Mutating a nanobody against ribosomal protein bS20

The starting design is a 119-residue nanobody that sits against the helices of small ribosomal subunit protein bS20, from an unclassified Verrucomicrobiota bacterium. All structures and binding effects here, however plausible, are computed predictions rather than measurements.

Target: MANTRSAEKQARGAVRRRAVNTVVKKAVKTSEKTIRTLVKAGKKDEAAKLLSKFQSDIDRAAKKGVVHKNKASRQKARVAALLKTTK

Starting nanobody: QVQLQESGGGLVQAGGSLRLSCAASGIISDDYLMAWYRQTPGKQRERIAIIENEDFSIYVDSVKGRFTISRDDAKNTMYLQMNSLIPEDTAVYYCNLMQFAGAGSEDFWGRGTQVTVSS

Modelled complex:
């Protein structure tokens, strides 16, 4: 019956969307944690190499609505400021 | 809006210690970072330490192990404990606050305090 199959497709879509959002949220947390761990270990140059990946991860989270756009922008600016080399 | 005032600079002999303070006033969001910079004549201002919270701070190699950045959120004040000072630490030290709001950030600076380390 078409209504039953349509409802089942919608349910599968919702499950997949939640799984993707969980992966996207975890990617942001993991990349930021890795950056902060490297900084604490005195490996600022290695942490700086991961900055673009972190920015990509959080931009993806913002695009999917997992993180508000303004919060994503502030978090990117914060992490970039932390990794700024002095001169 | 945000105003920063440094204190604690002065003249000290090599091997000595100083403690700098930076008092912040004005409207401060939950979302900010504080840092110490220093500048010698003819050179660019250098960030030497930045603090997010009591568990996360970053130092340049030249001061690591000798300087400790800290902050007291109840007083909106940041500190720099400077130990084992050497003549190369002679500089004007500046307090910086970077506030994150909306989609951007804004820097605020103190007037600076002179630290002079004599040999």
């Amino acid at each position: 019956m078409a209504n039953t199959r349509s409802a089942e497709k919608q349910a599968r879509g919702a499950v997949r969307r939640r799984a993707v959002n969980t992966v996207v949220k975890k990617a942001v947390k993991t990349s930021e944690k890795t950056i902060r761990t490297l900084v604490k270990a005195g490996k600022k140059d290695e942490a700086a190499k991961l900055l673009s990946k972190f920015q990509s991860d959080i931009d993806r989270a913002a695009k999917k609505g997992v993180v508000h756009k303004n919060k994503a922008s502030r978090q990117k600016a914060r992490v970039a400021a932390l990794l700024k080399t002095t001169k | 809006q945000v105003q920063l005032q440094e204190s604690g600079g002065g003249l000290v002999q090599a091997g000595g210690s100083l403690r700098l303070s930076c008092a912040a006033s004005g409207i401060i969001s939950d979302d900010y970072l504080m840092a110490w910079y220093r500048q010698t004549p003819g050179k660019q201002r250098e960030r030497i330490a930045i603090i997010e919270n009591e568990d996360f701070s970053i130092y340049v190699d030249s001061v690591k192990g000798r300087f400790t950045i800290s902050r007291d959120d109840a007083k909106n004040t940041m500190y720099l404990q400077m130990n084992s000072l050497i003549p190369e630490d002679t500089a004007v030290y500046y307090c910086n606050l970077m506030q994150f709001a909306g989609a951007g950030s804004e820097d605020f600076w103190g007037r600076g305090t002179q630290v002079t380390v004599s040999s």

Numbering runs sequentially along each chain, not by an antibody scheme. The nanobody's Asp31 forms salt bridges with target Arg74 and Arg78, and its Glu52 with target Arg36 and Arg78. Its Leu33, Phe56 and Ile58 gather around target Leu82, its Phe100 lies along a helix, and its framework Arg47 hydrogen-bonds to the target backbone. Each round mutates the nanobody that is best so far, called the reference, and only an improvement is carried forward.

Benchmarked against the reference, the Tyr59His/Phe100Pro variant ranks far lower for predicted binding. It has no reliable pose. Proline removes the CDR3 ring that lies on target Arg74, Ala77 and Arg78, plausibly a greater loss than Tyr59, which only grazes target Lys44.

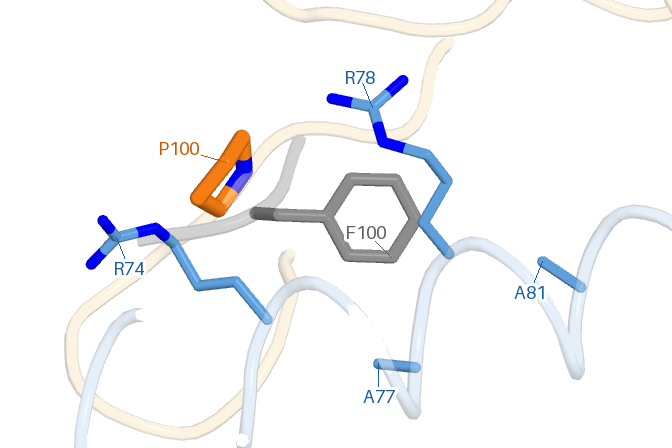
Phe100Pro is overlaid on the reference pose near target Arg74, Ala77 and Arg78, with the old side chain gray, the new one orange and target residues blue. These views use one predicted model apiece and draw its polar contacts as dashes; a bond that most other predictions lack is treated as absent in the text.

Ile58Asn/Ala103Leu appears highly detrimental to modelled binding. The variant cannot be placed with confidence. Polar asparagine probably suits target Val39 and Leu82 less than isoleucine does, though the added bulk at 103, near target Asn70 and Ser73, may also matter.

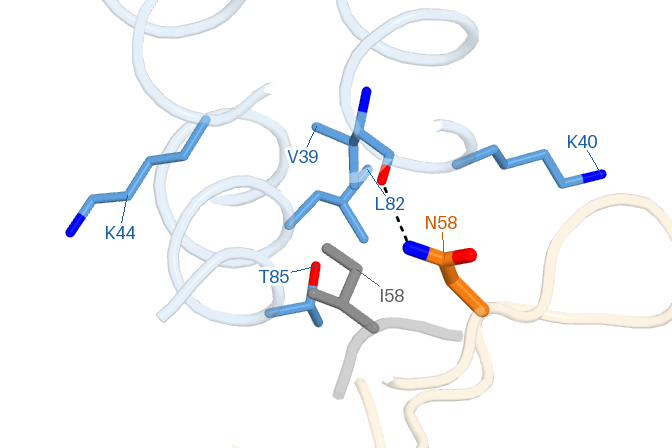
Ile58Asn is shown with target Val39, Lys40 and Leu82.

If we introduce Asp31Arg/Phe56Ile, we can expect much looser binding. No dependable pose emerges. A positive charge replaces the acid paired with target Arg74 and Arg78, suggesting repulsion, while position 56 loses the ring that rests on target Arg36, Lys40 and Leu82.

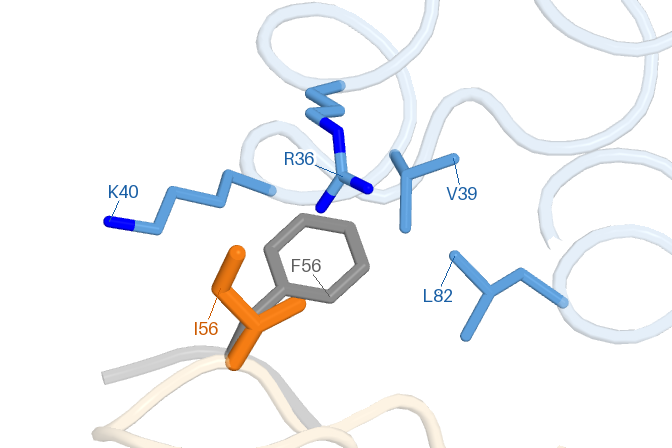
Phe56Ile is overlaid on the reference pose beside target Arg36, Lys40 and Leu82.

Against the reference, Ile58Tyr/Ala103Thr ranks far lower for computed binding. Tyr58 keeps target Val39 and Leu82 and adds Lys40, while Thr103 stays peripheral. However, the nanobody's Asp55 and Phe56 lose their contacts with target Lys40, and its Leu33 leaves target Leu82. The larger ring may gain its contact at its neighbours' expense.

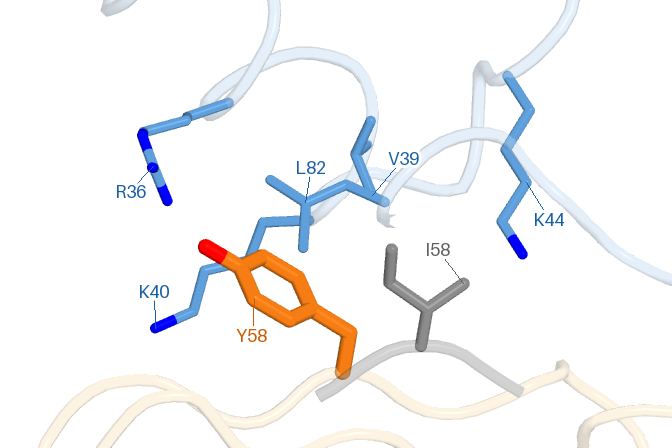
Ile58Tyr is shown with target Val39, Lys40 and Leu82.

Leu33Val/Phe100Lys appears very harmful to predicted binding. With the pose uncertain, the old contacts are our only guide: valine shortens the side chain reaching target Arg78 and Leu82, and lysine brings positive charge to where a ring lay against two target arginines.

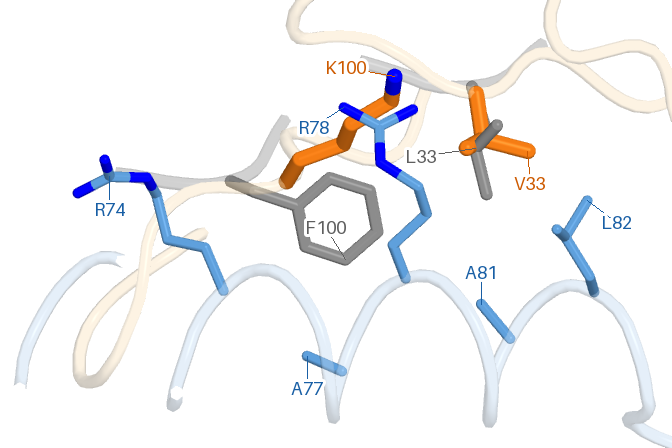
Leu33Val/Phe100Lys is overlaid on the reference pose near target Arg74, Arg78 and Leu82.

With Ile50Phe/Phe100Tyr, the prediction is much weaker binding. Again there is no trustworthy pose. Ile50 only brushes target Ala81 and Leu82, but a rigid ring may not fit there, and the new hydroxyl at 100 may be hard to accommodate against the target helix.

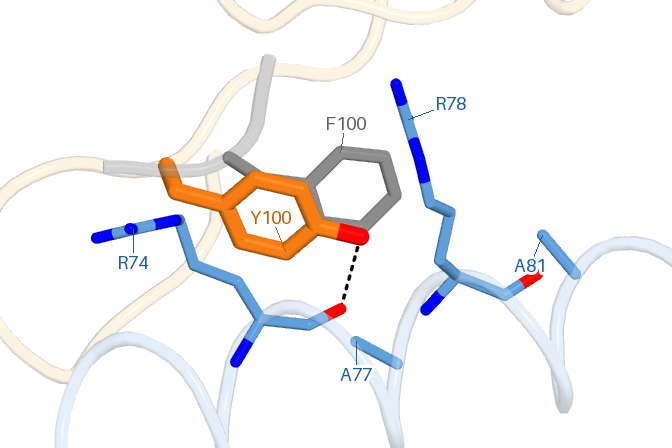
Phe100Tyr is shown with target Arg74, Ala77 and Arg78.

Benchmarked against the reference, Asp31Glu/Asp107Glu ranks higher for predicted binding. Glu31 in CDR1 keeps the salt bridges to target Arg74 and Arg78, and position 107 has no stable target contact before or after. The longer acid may reach the arginines more comfortably, but the contacts alone do not explain the gain. This variant becomes the reference.

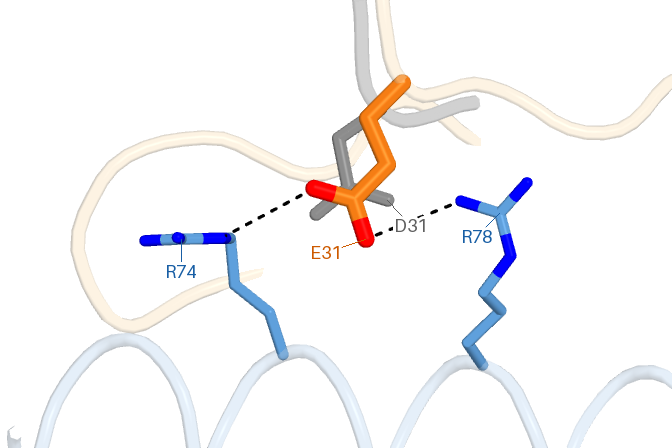
Asp31Glu is shown with target Arg74 and Arg78.

Ile58Leu/Gly102Ala appears detrimental to modelled binding. Leu58 holds target Val39 but trades Leu82 for Lys40, and Ala102 loses glycine's backbone hydrogen bond to target Arg74. The nanobody's Glu52 and Phe56 also lose some packing. Glycine may allow a loop shape that residues with side chains disfavor.

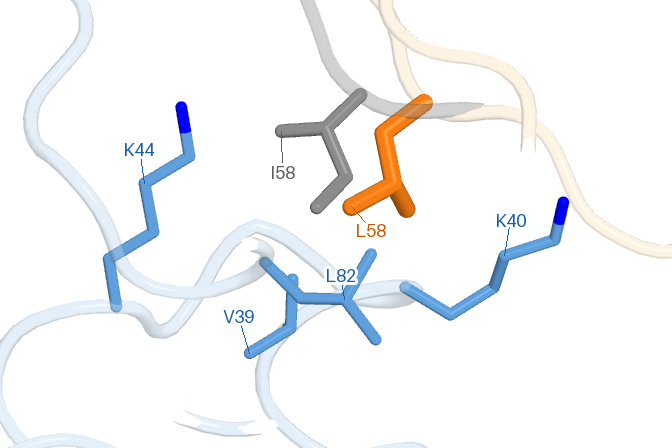
Ile58Leu is shown with target Val39, Lys40 and Leu82.

If we introduce Tyr59Ser/Gly102Tyr, we see looser computed binding. Position 59 still just skims target Lys44. Tyr102 makes only glancing contact with target Asn70 and Arg74, and the nanobody's Ala103 no longer rests on that asparagine. The backbone hydrogen bond disappears again, consistent with a preference for glycine.

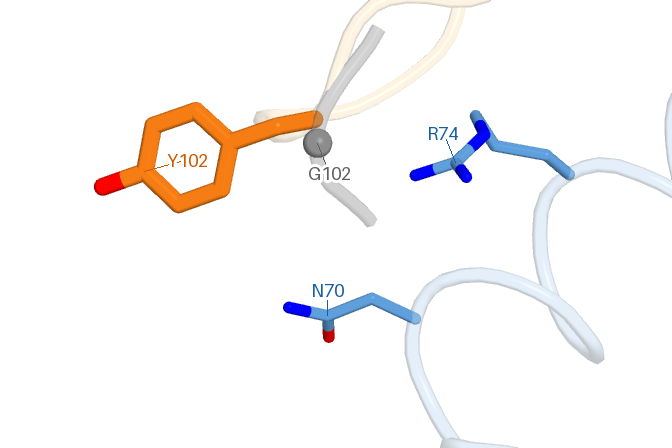
Gly102Tyr is shown with target Asn70 and Arg74.

Compared with the reference, Leu33Val/Ile50Pro ranks far lower for predicted binding. Its placement is unresolved. Valine may again fall short of target Arg78 and Leu82, while proline, which lacks a backbone hydrogen-bond donor, could distort the start of CDR2.

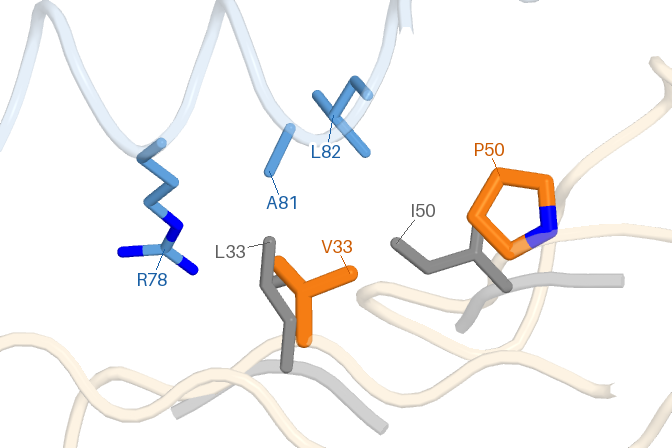
Leu33Val/Ile50Pro is shown with target Arg78, Ala81 and Leu82.

Phe56Tyr/Phe100Tyr appears severely damaging to computed binding. Adding just two hydroxyls leaves no convincing pose. In the reference, Phe56 nestles against target Arg36, Val39, Lys40 and Leu82, and Phe100 covers the helix around target Ala77. One or both sites may lack room or a partner for a polar group.

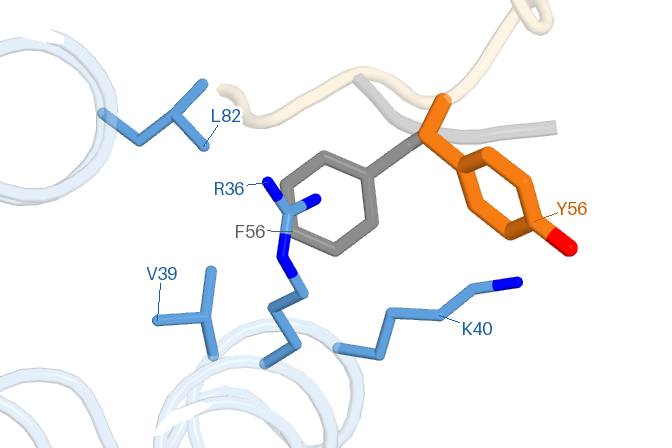
Phe56Tyr is overlaid on the reference pose beside target Arg36, Val39, Lys40 and Leu82.

Introducing Leu33Phe/Phe56Leu gives much looser modelled binding. Phe33 adds target Ala81 to its contacts, but Leu56 gives up target Arg36 and Val39. The nanobody's Arg47 also loses its bond to the backbone of target Lys84, and its Glu52 leaves target Leu82. The extra packing seems unable to repay these losses.

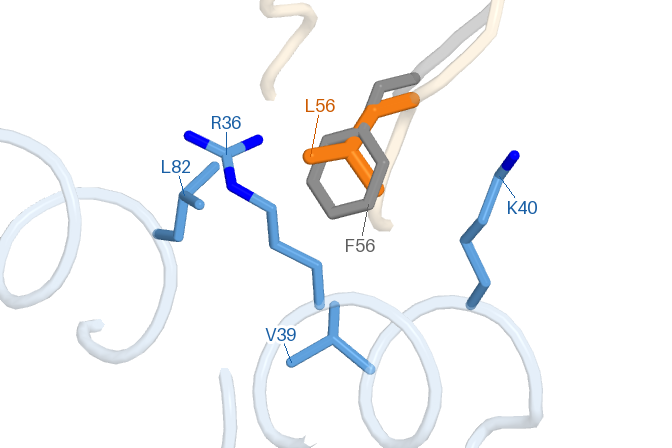
Phe56Leu is shown with target Arg36, Val39, Lys40 and Leu82.

Set against the reference, Glu31Asp/Ala101Asp ranks lower for predicted binding. Asp31 pairs with target Arg78 but loses Arg74, and Asp101, like the alanine before it, hardly meets that arginine. This hints that glutamate's reach helps, although aspartate bridges both arginines in the starting design, so Asp101 may share the responsibility.

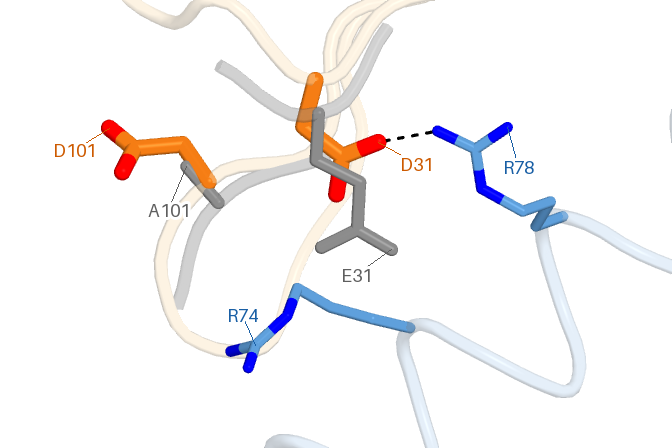
Glu31Asp/Ala101Asp is shown with target Arg74 and Arg78.

Ile58Arg/Phe100Tyr appears strongly detrimental to modelled binding. The variant finds no clear pose. Arginine puts a charge where isoleucine covered hydrophobic target Val39 and Leu82, close to target lysines. Tyr100 again accompanies a large drop, though its own effect is not isolated.

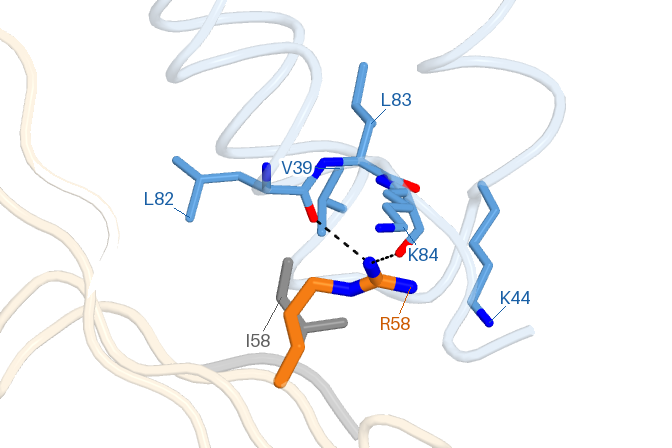
Ile58Arg is shown with target Val39, Lys44 and Leu82.

If we introduce Leu33Tyr/Asp55Glu, predicted binding holds about steady. Tyr33 keeps leucine's contacts, adds target Ala81, and hydrogen-bonds to target Arg36 and the backbone of Arg78. However, Glu55 loses the backbone hydrogen bond to target Lys40, and the nanobody's Glu52, Phe56 and Ile58 shed some packing. Gains and losses seem to cancel, and the reference stays.

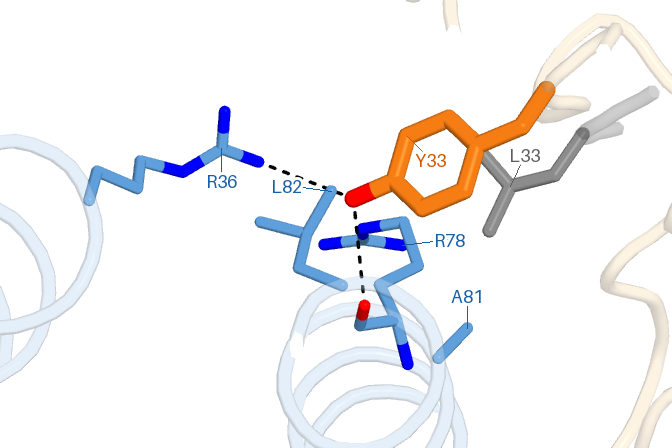
Leu33Tyr is shown with target Arg36, Arg78, Ala81 and Leu82.

Benchmarked against the reference, Ile50Leu/Gln99Glu ranks higher for computed binding. Leu50 settles onto target Leu82, which isoleucine only brushed, while position 99 still has no lasting contact. The nanobody's Arg45 and Arg47 gain backbone-to-backbone hydrogen bonds with target Lys87 and Thr85, respectively, and its Glu31 adds packing against target Arg74, though its Glu52, Phe56 and Ile58 lose some. Leucine's different branching may let the nanobody sit differently, but Glu99 could contribute. Both mutations are kept.

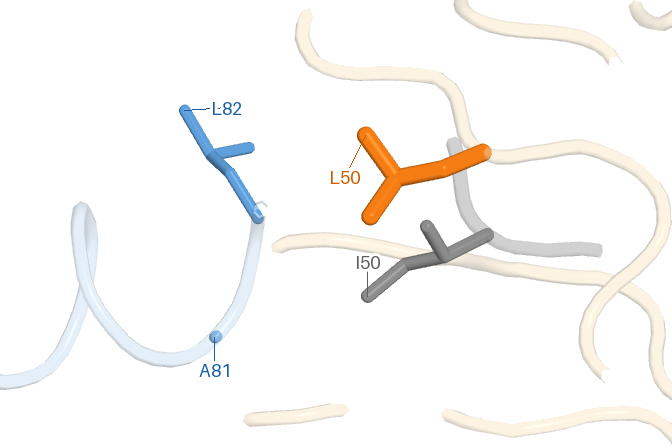
Ile50Leu is shown with target Ala81 and Leu82.

The best design overall carries Asp31Glu/Ile50Leu/Gln99Glu/Asp107Glu and is predicted to bind better than the start, with moderate confidence in its interface.

Final nanobody: QVQLQESGGGLVQAGGSLRLSCAASGIISDEYLMAWYRQTPGKQRERIALIENEDFSIYVDSVKGRFTISRDDAKNTMYLQMNSLIPEDTAVYYCNLMEFAGAGSEEFWGRGTQVTVSS

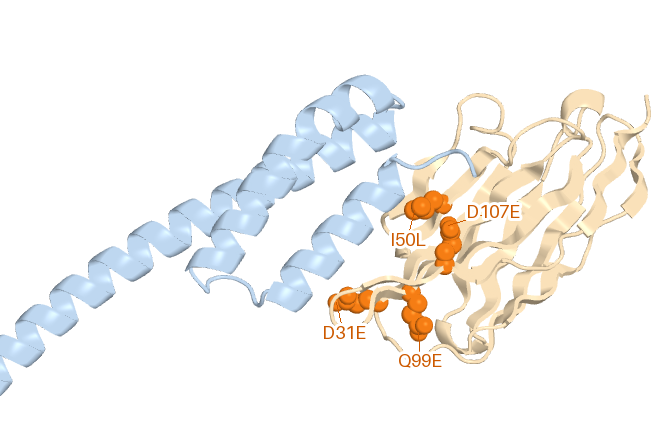
The final complex is shown with the target pale blue, the nanobody pale orange and the side chains that differ from the start as orange spheres.

For this target, the predictions favor acids facing its basic residues. In the final model, the nanobody's Glu31 pairs with target Arg74, its Glu52 with target Arg36 and Arg78, and its Glu107 with target Lys87. Framework Tyr37, Arg45 and Arg47, along with Trp109, hold the target's C-terminal end.

They also favor closely fitted hydrophobic side chains: leucines at 33 and 50 on target Leu82, phenylalanine at 56 on target Arg36 and Leu82, isoleucine at 58 on target Val39, and phenylalanine at 100 across target Arg74, Ala77 and Arg78. Glycine at 102 preserves a backbone bond to target Arg74, and tyrosine at 33 seems tolerable.

Because the mutations come in pairs, what to avoid is an inference: replacing the nanobody's Phe56, Ile58, Phe100 or Gly102, even conservatively, shortening its Leu33, putting proline or phenylalanine at 50, or bringing positive charge up to the target's arginines and lysines.